The target is a DUF7848 domain-containing protein from Streptomyces, possibly a single domain of it.

Target sequence: MEIQITGIRKHVAECVTETAGKACGIRSSVWEAPTQLNHWIRAHAGETGHTKYKKHTEEPVSTSPKRAE

Starting minibinder sequence: SEELEGMTFLGKSEHAEGYPDKDGNLAVIIKEDGKEEIIKGKATSLESAKEFKKKAREKSKSETAAMDALTFYTMYLDQLKEQNS

Predicted complex (target, then binder):
């Protein structure tokens, strides 16, 4: 069985900054390019001053029979 | 479509698509609940980015979609700065 990438990677950022013990928790939209996700993070940081983030990446895959070799 | 004539593709998020032109104009299409709203503005400064986001927030009511519009605006502003450096 071979593993095939079957779709575009999807990226979401989560702001995990805590201020006065309260977590921000805001999530970005789903982005298809990591550079776009980074711009979201910079935009949120510029507005809020928040500095701590997690990135989440999803990559859809499927299995298929091996090619003849 | 006619509204995107002369524009290229900047990118796509879950809720929005960005389309710049060669003259520093940006169109962002917000797609929510089967509706499309378009926000247009010129990418000149980070201060103008705040107004662009405010326009998007007024049309969408979604903070998430407004942040997408702001994100596309700052992406395009950075591209223009690189072209001029």
């Amino acid at each position: 069985m071979e593993i095939q990438i079957t779709g575009i990677r999807k990226h979401v950022a989560e702001c995990v900054t805590e201020t006065a013990g309260k977590a921000c928790g805001i999530r970005s939209s789903v982005w298809e390019a990591p550079t776009q996700l980074n711009h979201w993070i910079r935009a949120h940081a510029g507005e809020t001053g928040h500095t701590k983030y997690k990135k989440h990446t999803e990559e859809p895959v499927s299995t298929s029979p091996k090619r003849a070799e | 479509s006619e509204e995107l004539e002369g524009m290229t593709f900047l990118g796509k998020s879950e809720h929005a698509e960005g389309y710049p032109d060669k003259d520093g104009n940006l169109a962002v299409i917000i797609k929510e609940d089967g509706k499309e709203e378009i926000i247009k503005g010129k990418a000149t400064s980070l201060e103008s980015a705040k107004e662009f986001k405010k326009k998007a927030r007024e049309k969408s009511k979604s903070e998430t979609a407004a942040m997408d519009a702001l994100t596309f605006y700052t992406m395009y502003l950075d591209q223009l700065k690189e072209q001029n450096s």

Nothing here is measured in a lab: the structures are computed, and each outcome is judged by a prediction model's score for the interface.

Problem: What does Asp78Glu, in the binder's second helix, do to the starting design?

Solution: It is predicted to be beneficial, and this design becomes the current lead. Asp78 rests against target His39, whereas Glu78 only brushes target His39 and Arg42. The longer acid may bring its charge nearer the arginine, though such light contacts do not fully explain the gain.

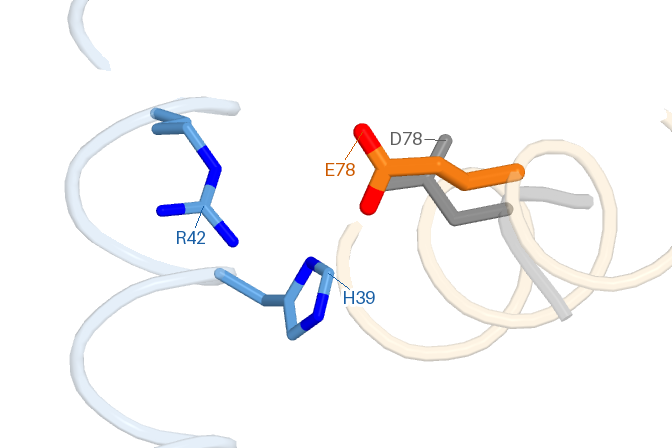
Asp78Glu is shown near target His39 and Arg42, with the old side chain gray, the new one orange and target residues blue. Only one of the repeated predictions is pictured each time, with dashes for its possible hydrogen bonds; the text goes by what most predictions agree on, which may be fewer bonds.

Problem: How does Ser13Met/Thr71Val, in the first strand and second helix, compare with the current lead?

Solution: It is far inferior by the score and is dropped. In the lead, binder Ser13 and Thr71 both lie against target Trp31, and Thr71 also meets target His39 and Trp40. The altered binder cannot be placed reliably. Added bulk or a lost hydroxyl could be responsible, but neither change can be singled out.

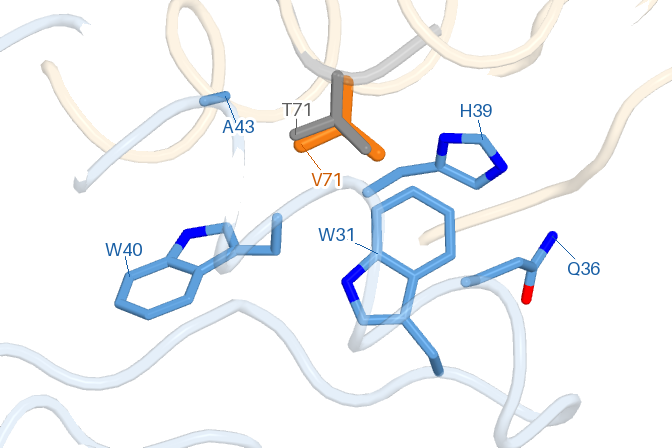
Thr71Val is shown among target Trp31, Gln36, His39, Trp40 and Ala43.

Problem: What follows from Lys12Arg in the first strand?

Solution: The change is predicted to be neutral, so Lys12 stays. Either residue merely grazes target Trp31, Glu32 and Gln36, and exchanging one long cation for another probably alters little.

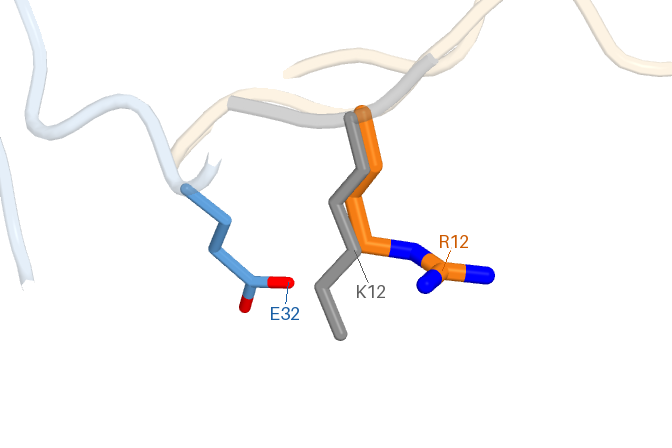
Lys12Arg is shown beside target Glu32.

Problem: How does Lys12Ser/Met67His, in the first strand and second helix, fare?

Solution: The pair is expected to reduce affinity sharply and is not kept. Binder Lys12 has only glancing contacts, but Met67 nestles against target Trp40, Ala43 and His44. No dependable model of the new complex emerges. A rigid, polar histidine may suit that patch poorly, although this design alone cannot separate the changes.

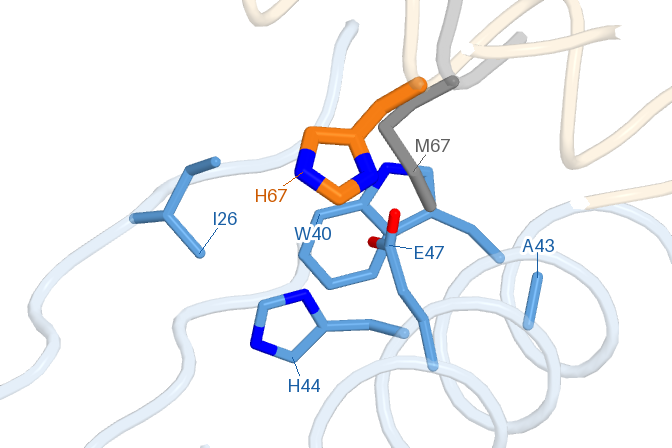
Met67His is shown with target Ile26, Trp40, Ala43, His44 and Glu47.

Problem: What is the effect of His15Lys/Thr64Lys, in the loop after the first strand and in the second helix?

Solution: This design is superior by the score and becomes the current lead. Binder position 15 skims target Ser29 before and after, while position 64 shifts its contact from target Ser29 to Ser28. That shift or the added positive charge may help, but the credit belongs to the pair.

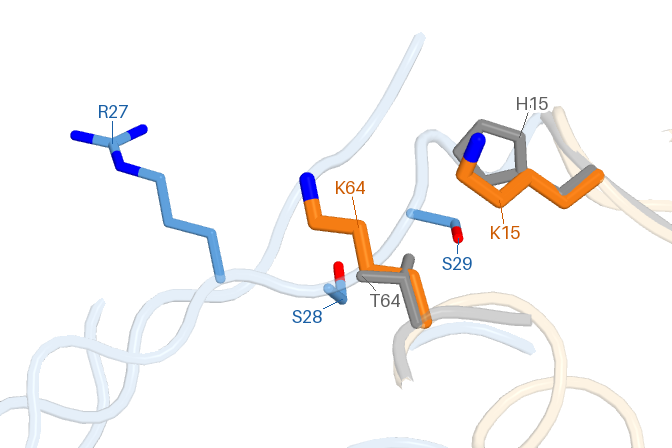
His15Lys/Thr64Lys is shown near target Arg27, Ser28 and Ser29.

Problem: What happens with Glu78Ser in the second helix?

Solution: It is predicted to be deleterious, so Glu78 remains. Serine keeps a faint contact with target His39 but no longer reaches Arg42. Glutamate has now outperformed both aspartate and serine, suggesting that reach matters here, perhaps together with negative charge.

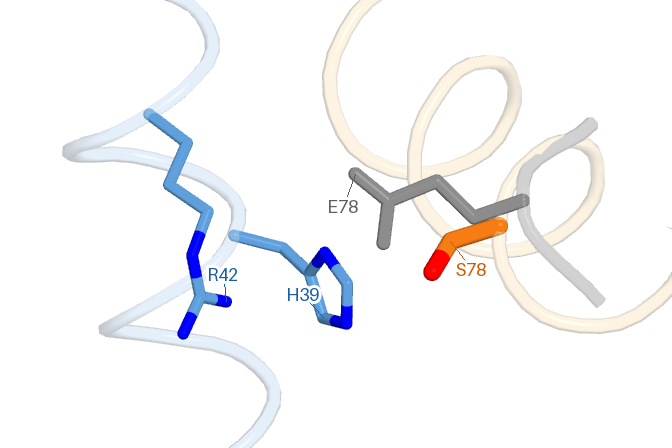
Glu78Ser is shown with target His39 and Arg42.

Problem: How does the current lead respond to Glu14Met in the loop?

Solution: Affinity is expected to fall greatly, and the lead stands. Binder Glu14 touches target Ser29 and Val30, pairs backbone to backbone with Val30, and also hydrogen bonds to that backbone through its side chain. Methionine retains the pairing and the Val30 packing but loses the rest, which suggests that a polar side chain is valuable here.

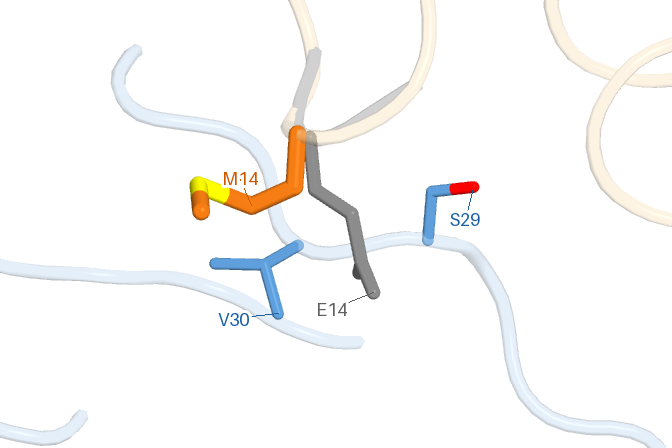
Glu14Met is shown beside target Ser29 and Val30.

Problem: What does Phe72Trp in the second helix do?

Solution: By the score it is much inferior, and Phe72 stays. Both rings lie against target Trp31, but tryptophan also presses on target Gln36, and the hydrogen bond from the backbone of binder Leu10 to Gln36 disappears. The larger ring plausibly crowds this corner.

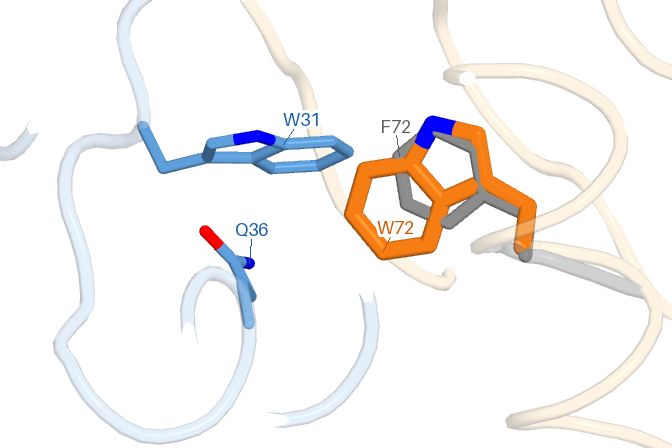
Phe72Trp is shown with target Trp31 and Gln36.

Problem: How does Ser13Phe in the first strand fare?

Solution: It is predicted to be strongly deleterious and is discarded. The small serine fits against target Trp31, whereas phenylalanine leaves the binder's placement uncertain. There is probably too little room for a ring.

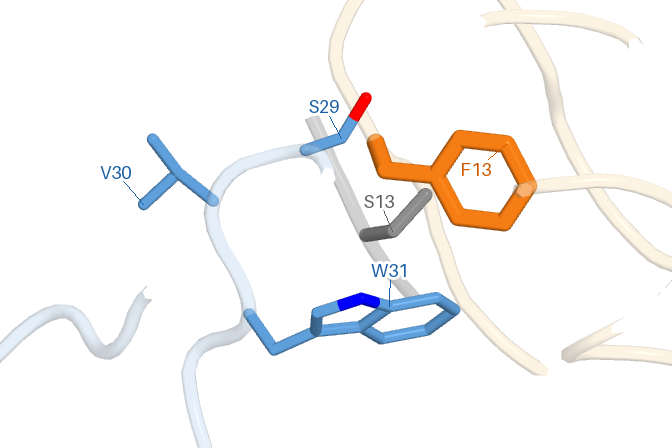
Ser13Phe is shown near target Ser29, Val30 and Trp31.

Problem: What comes of Lys64Leu/Asp68Leu, both in the second helix?

Solution: A large reduction in affinity is expected, so neither is adopted. In the lead, Lys64 contacts target Ser28, while Asp68 hydrogen bonds to target Ser29 and leans on Trp31. With the leucines, the model settles on no trustworthy arrangement. Leucine's side chain cannot make that hydrogen bond, a plausible cost, but either change could be at fault.

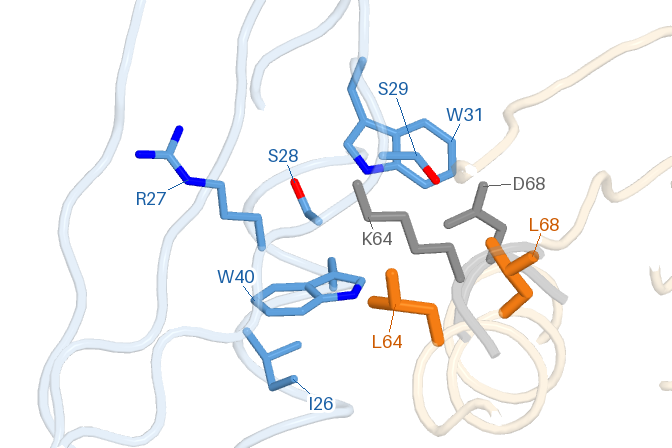
Lys64Leu/Asp68Leu is shown with target Ile26, Arg27, Ser28, Ser29, Trp31 and Trp40.

Problem: What does Lys12Ser in the first strand do by itself?

Solution: The predicted effect is neutral, and the lead keeps Lys12. Serine still brushes target Trp31 and Gln36, losing only a marginal contact with Glu32. This points to Met67His as the likely cause of the earlier pair's decline, though the lead has changed since then.

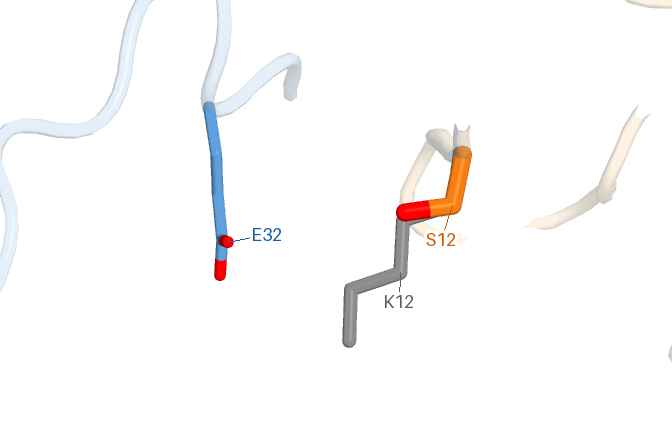
Lys12Ser is shown beside target Glu32.

Problem: How does Met75His in the second helix compare with the current lead?

Solution: Affinity is expected to stay about the same, and Met75 is retained. Methionine lies against target Gln36 and His39; histidine keeps the His39 contact and hydrogen bonds to Gln36. Binder Phe72 also gains contact with Gln36, but the hydrogen bonds from binder Leu10 to target Gln36 and from the Glu14 side chain to target Val30 vanish. Gains and losses may cancel.

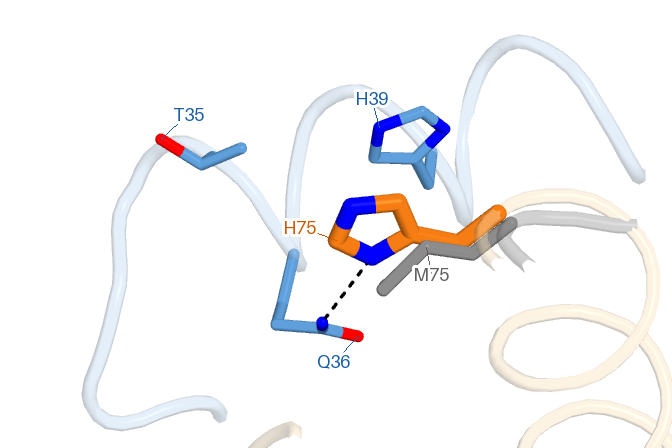
Met75His is shown with target Thr35, Gln36 and His39.

Problem: What is the effect of Ser13Ala in the first strand?

Solution: The design is far inferior by the score, so Ser13 stays. Alanine still meets target Trp31, but neighboring binder Glu14 loses its contact with target Ser29 and its side-chain hydrogen bond to Val30. Small size alone seems insufficient, and the serine hydroxyl may help position the loop.

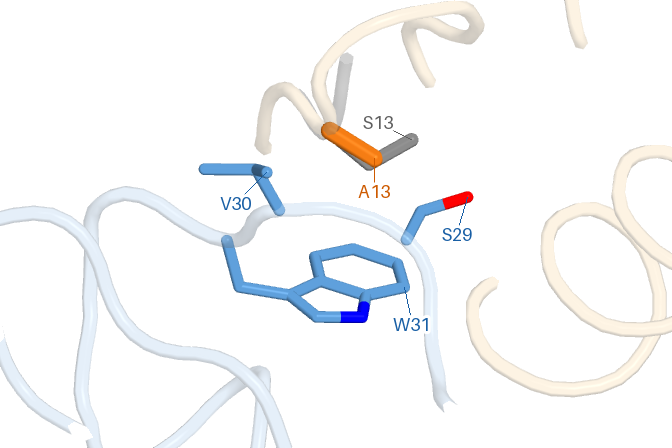
Ser13Ala is shown near target Ser29, Val30 and Trp31.

Problem: What happens with Phe72Gly in the second helix?

Solution: It is predicted to be highly deleterious and is set aside. Glycine removes the ring that rests on target Trp31 and may also weaken the helix, and the resulting complex is too uncertain to interpret. Since tryptophan also fares badly, phenylalanine appears well matched to the space.

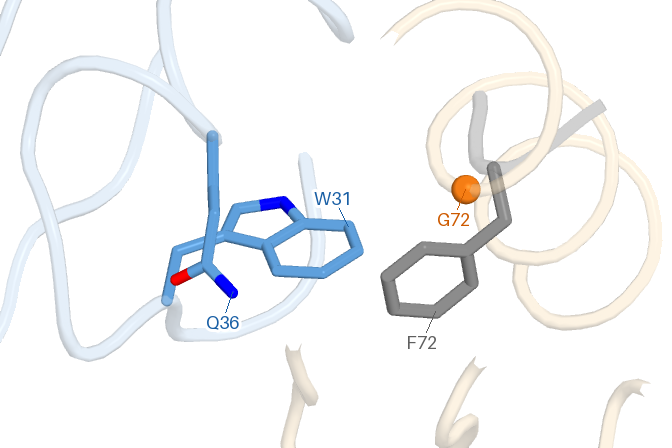
Phe72Gly is shown with target Trp31 and Gln36.

Problem: How does Glu14Asp in the loop fare?

Solution: It is expected to enhance affinity, and this design becomes the current lead. Aspartate gives up the contact with target Ser29 but preserves the packing and hydrogen bonding with Val30. The backbone of binder Lys12 now bonds to the backbone of target Glu32 and to Gln36, which loses its bond to binder Leu10. The shorter acid may draw the strand closer while keeping the polar contact that methionine lacks.

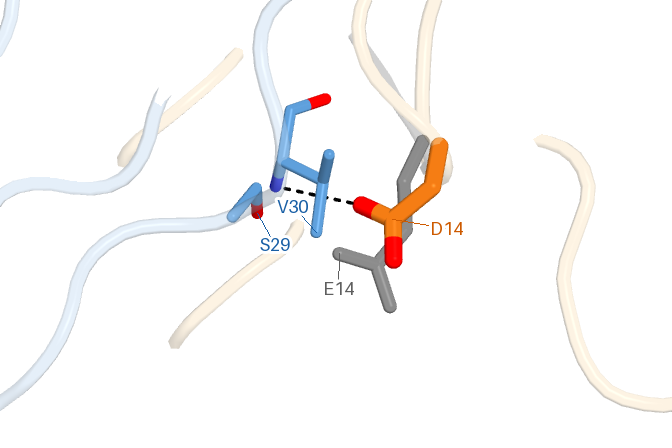
Glu14Asp is shown beside target Ser29 and Val30.

Problem: What does Thr71Ser in the second helix do?

Solution: The change is predicted to be deleterious, so Thr71 stays. Threonine touches target Trp31, His39 and Trp40, while serine reaches only Trp31. Threonine's methyl group probably fills the space between these rings. An unfavorable approach of binder Glu63 to target Glu47 also disappears, apparently without compensating.

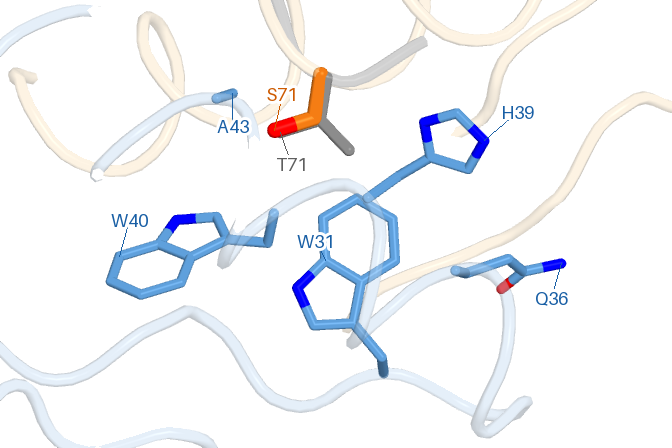
Thr71Ser is shown among target Trp31, Gln36, His39, Trp40 and Ala43.

The best design overall carries Glu14Asp/His15Lys/Thr64Lys/Asp78Glu. It is far superior to the start by the score, and its interface is predicted with confidence.

Final sequence: SEELEGMTFLGKSDKAEGYPDKDGNLAVIIKEDGKEEIIKGKATSLESAKEFKKKAREKSKSEKAAMDALTFYTMYLEQLKEQNS

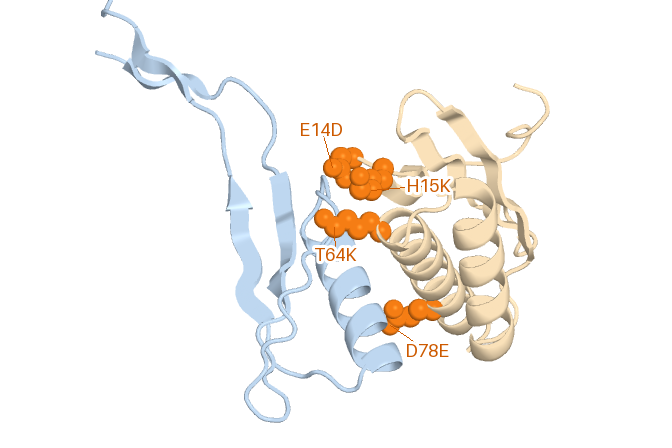
The final complex is shown with the target pale blue, the binder pale orange and side chains that differ from the start as orange spheres.

The predictions favor a binder that surrounds target Trp31 closely and pairs its backbone with target Val30 and Glu32. On the binder's strand and loop, that means a small hydroxyl-bearing serine at 13 and a short acid at 14, while position 12 tolerates arginine or serine in earlier leads. On the second helix, they favor keeping polar Asp68 by target Ser29, branched Thr71 among the target's rings, aromatic Phe72 on Trp31, and flexible, nonpolar Met67 against target Trp40, Ala43 and His44, though positions 67 and 68 are varied only in paired changes. Binder Leu70 and the salt bridge from binder Lys53 to target Glu47 also belong to the modelled interface but are untested.

Toward the edges, the predictions favor glutamate at binder position 78 and the lysines at 15 and 64 taken together, and they accept methionine or histidine at 75. They argue against bulk or loss of the hydroxyl at 13, a nonpolar side chain at 14, trimming 71 or 78, enlarging or removing the ring at 72, and placing leucines at both 64 and 68.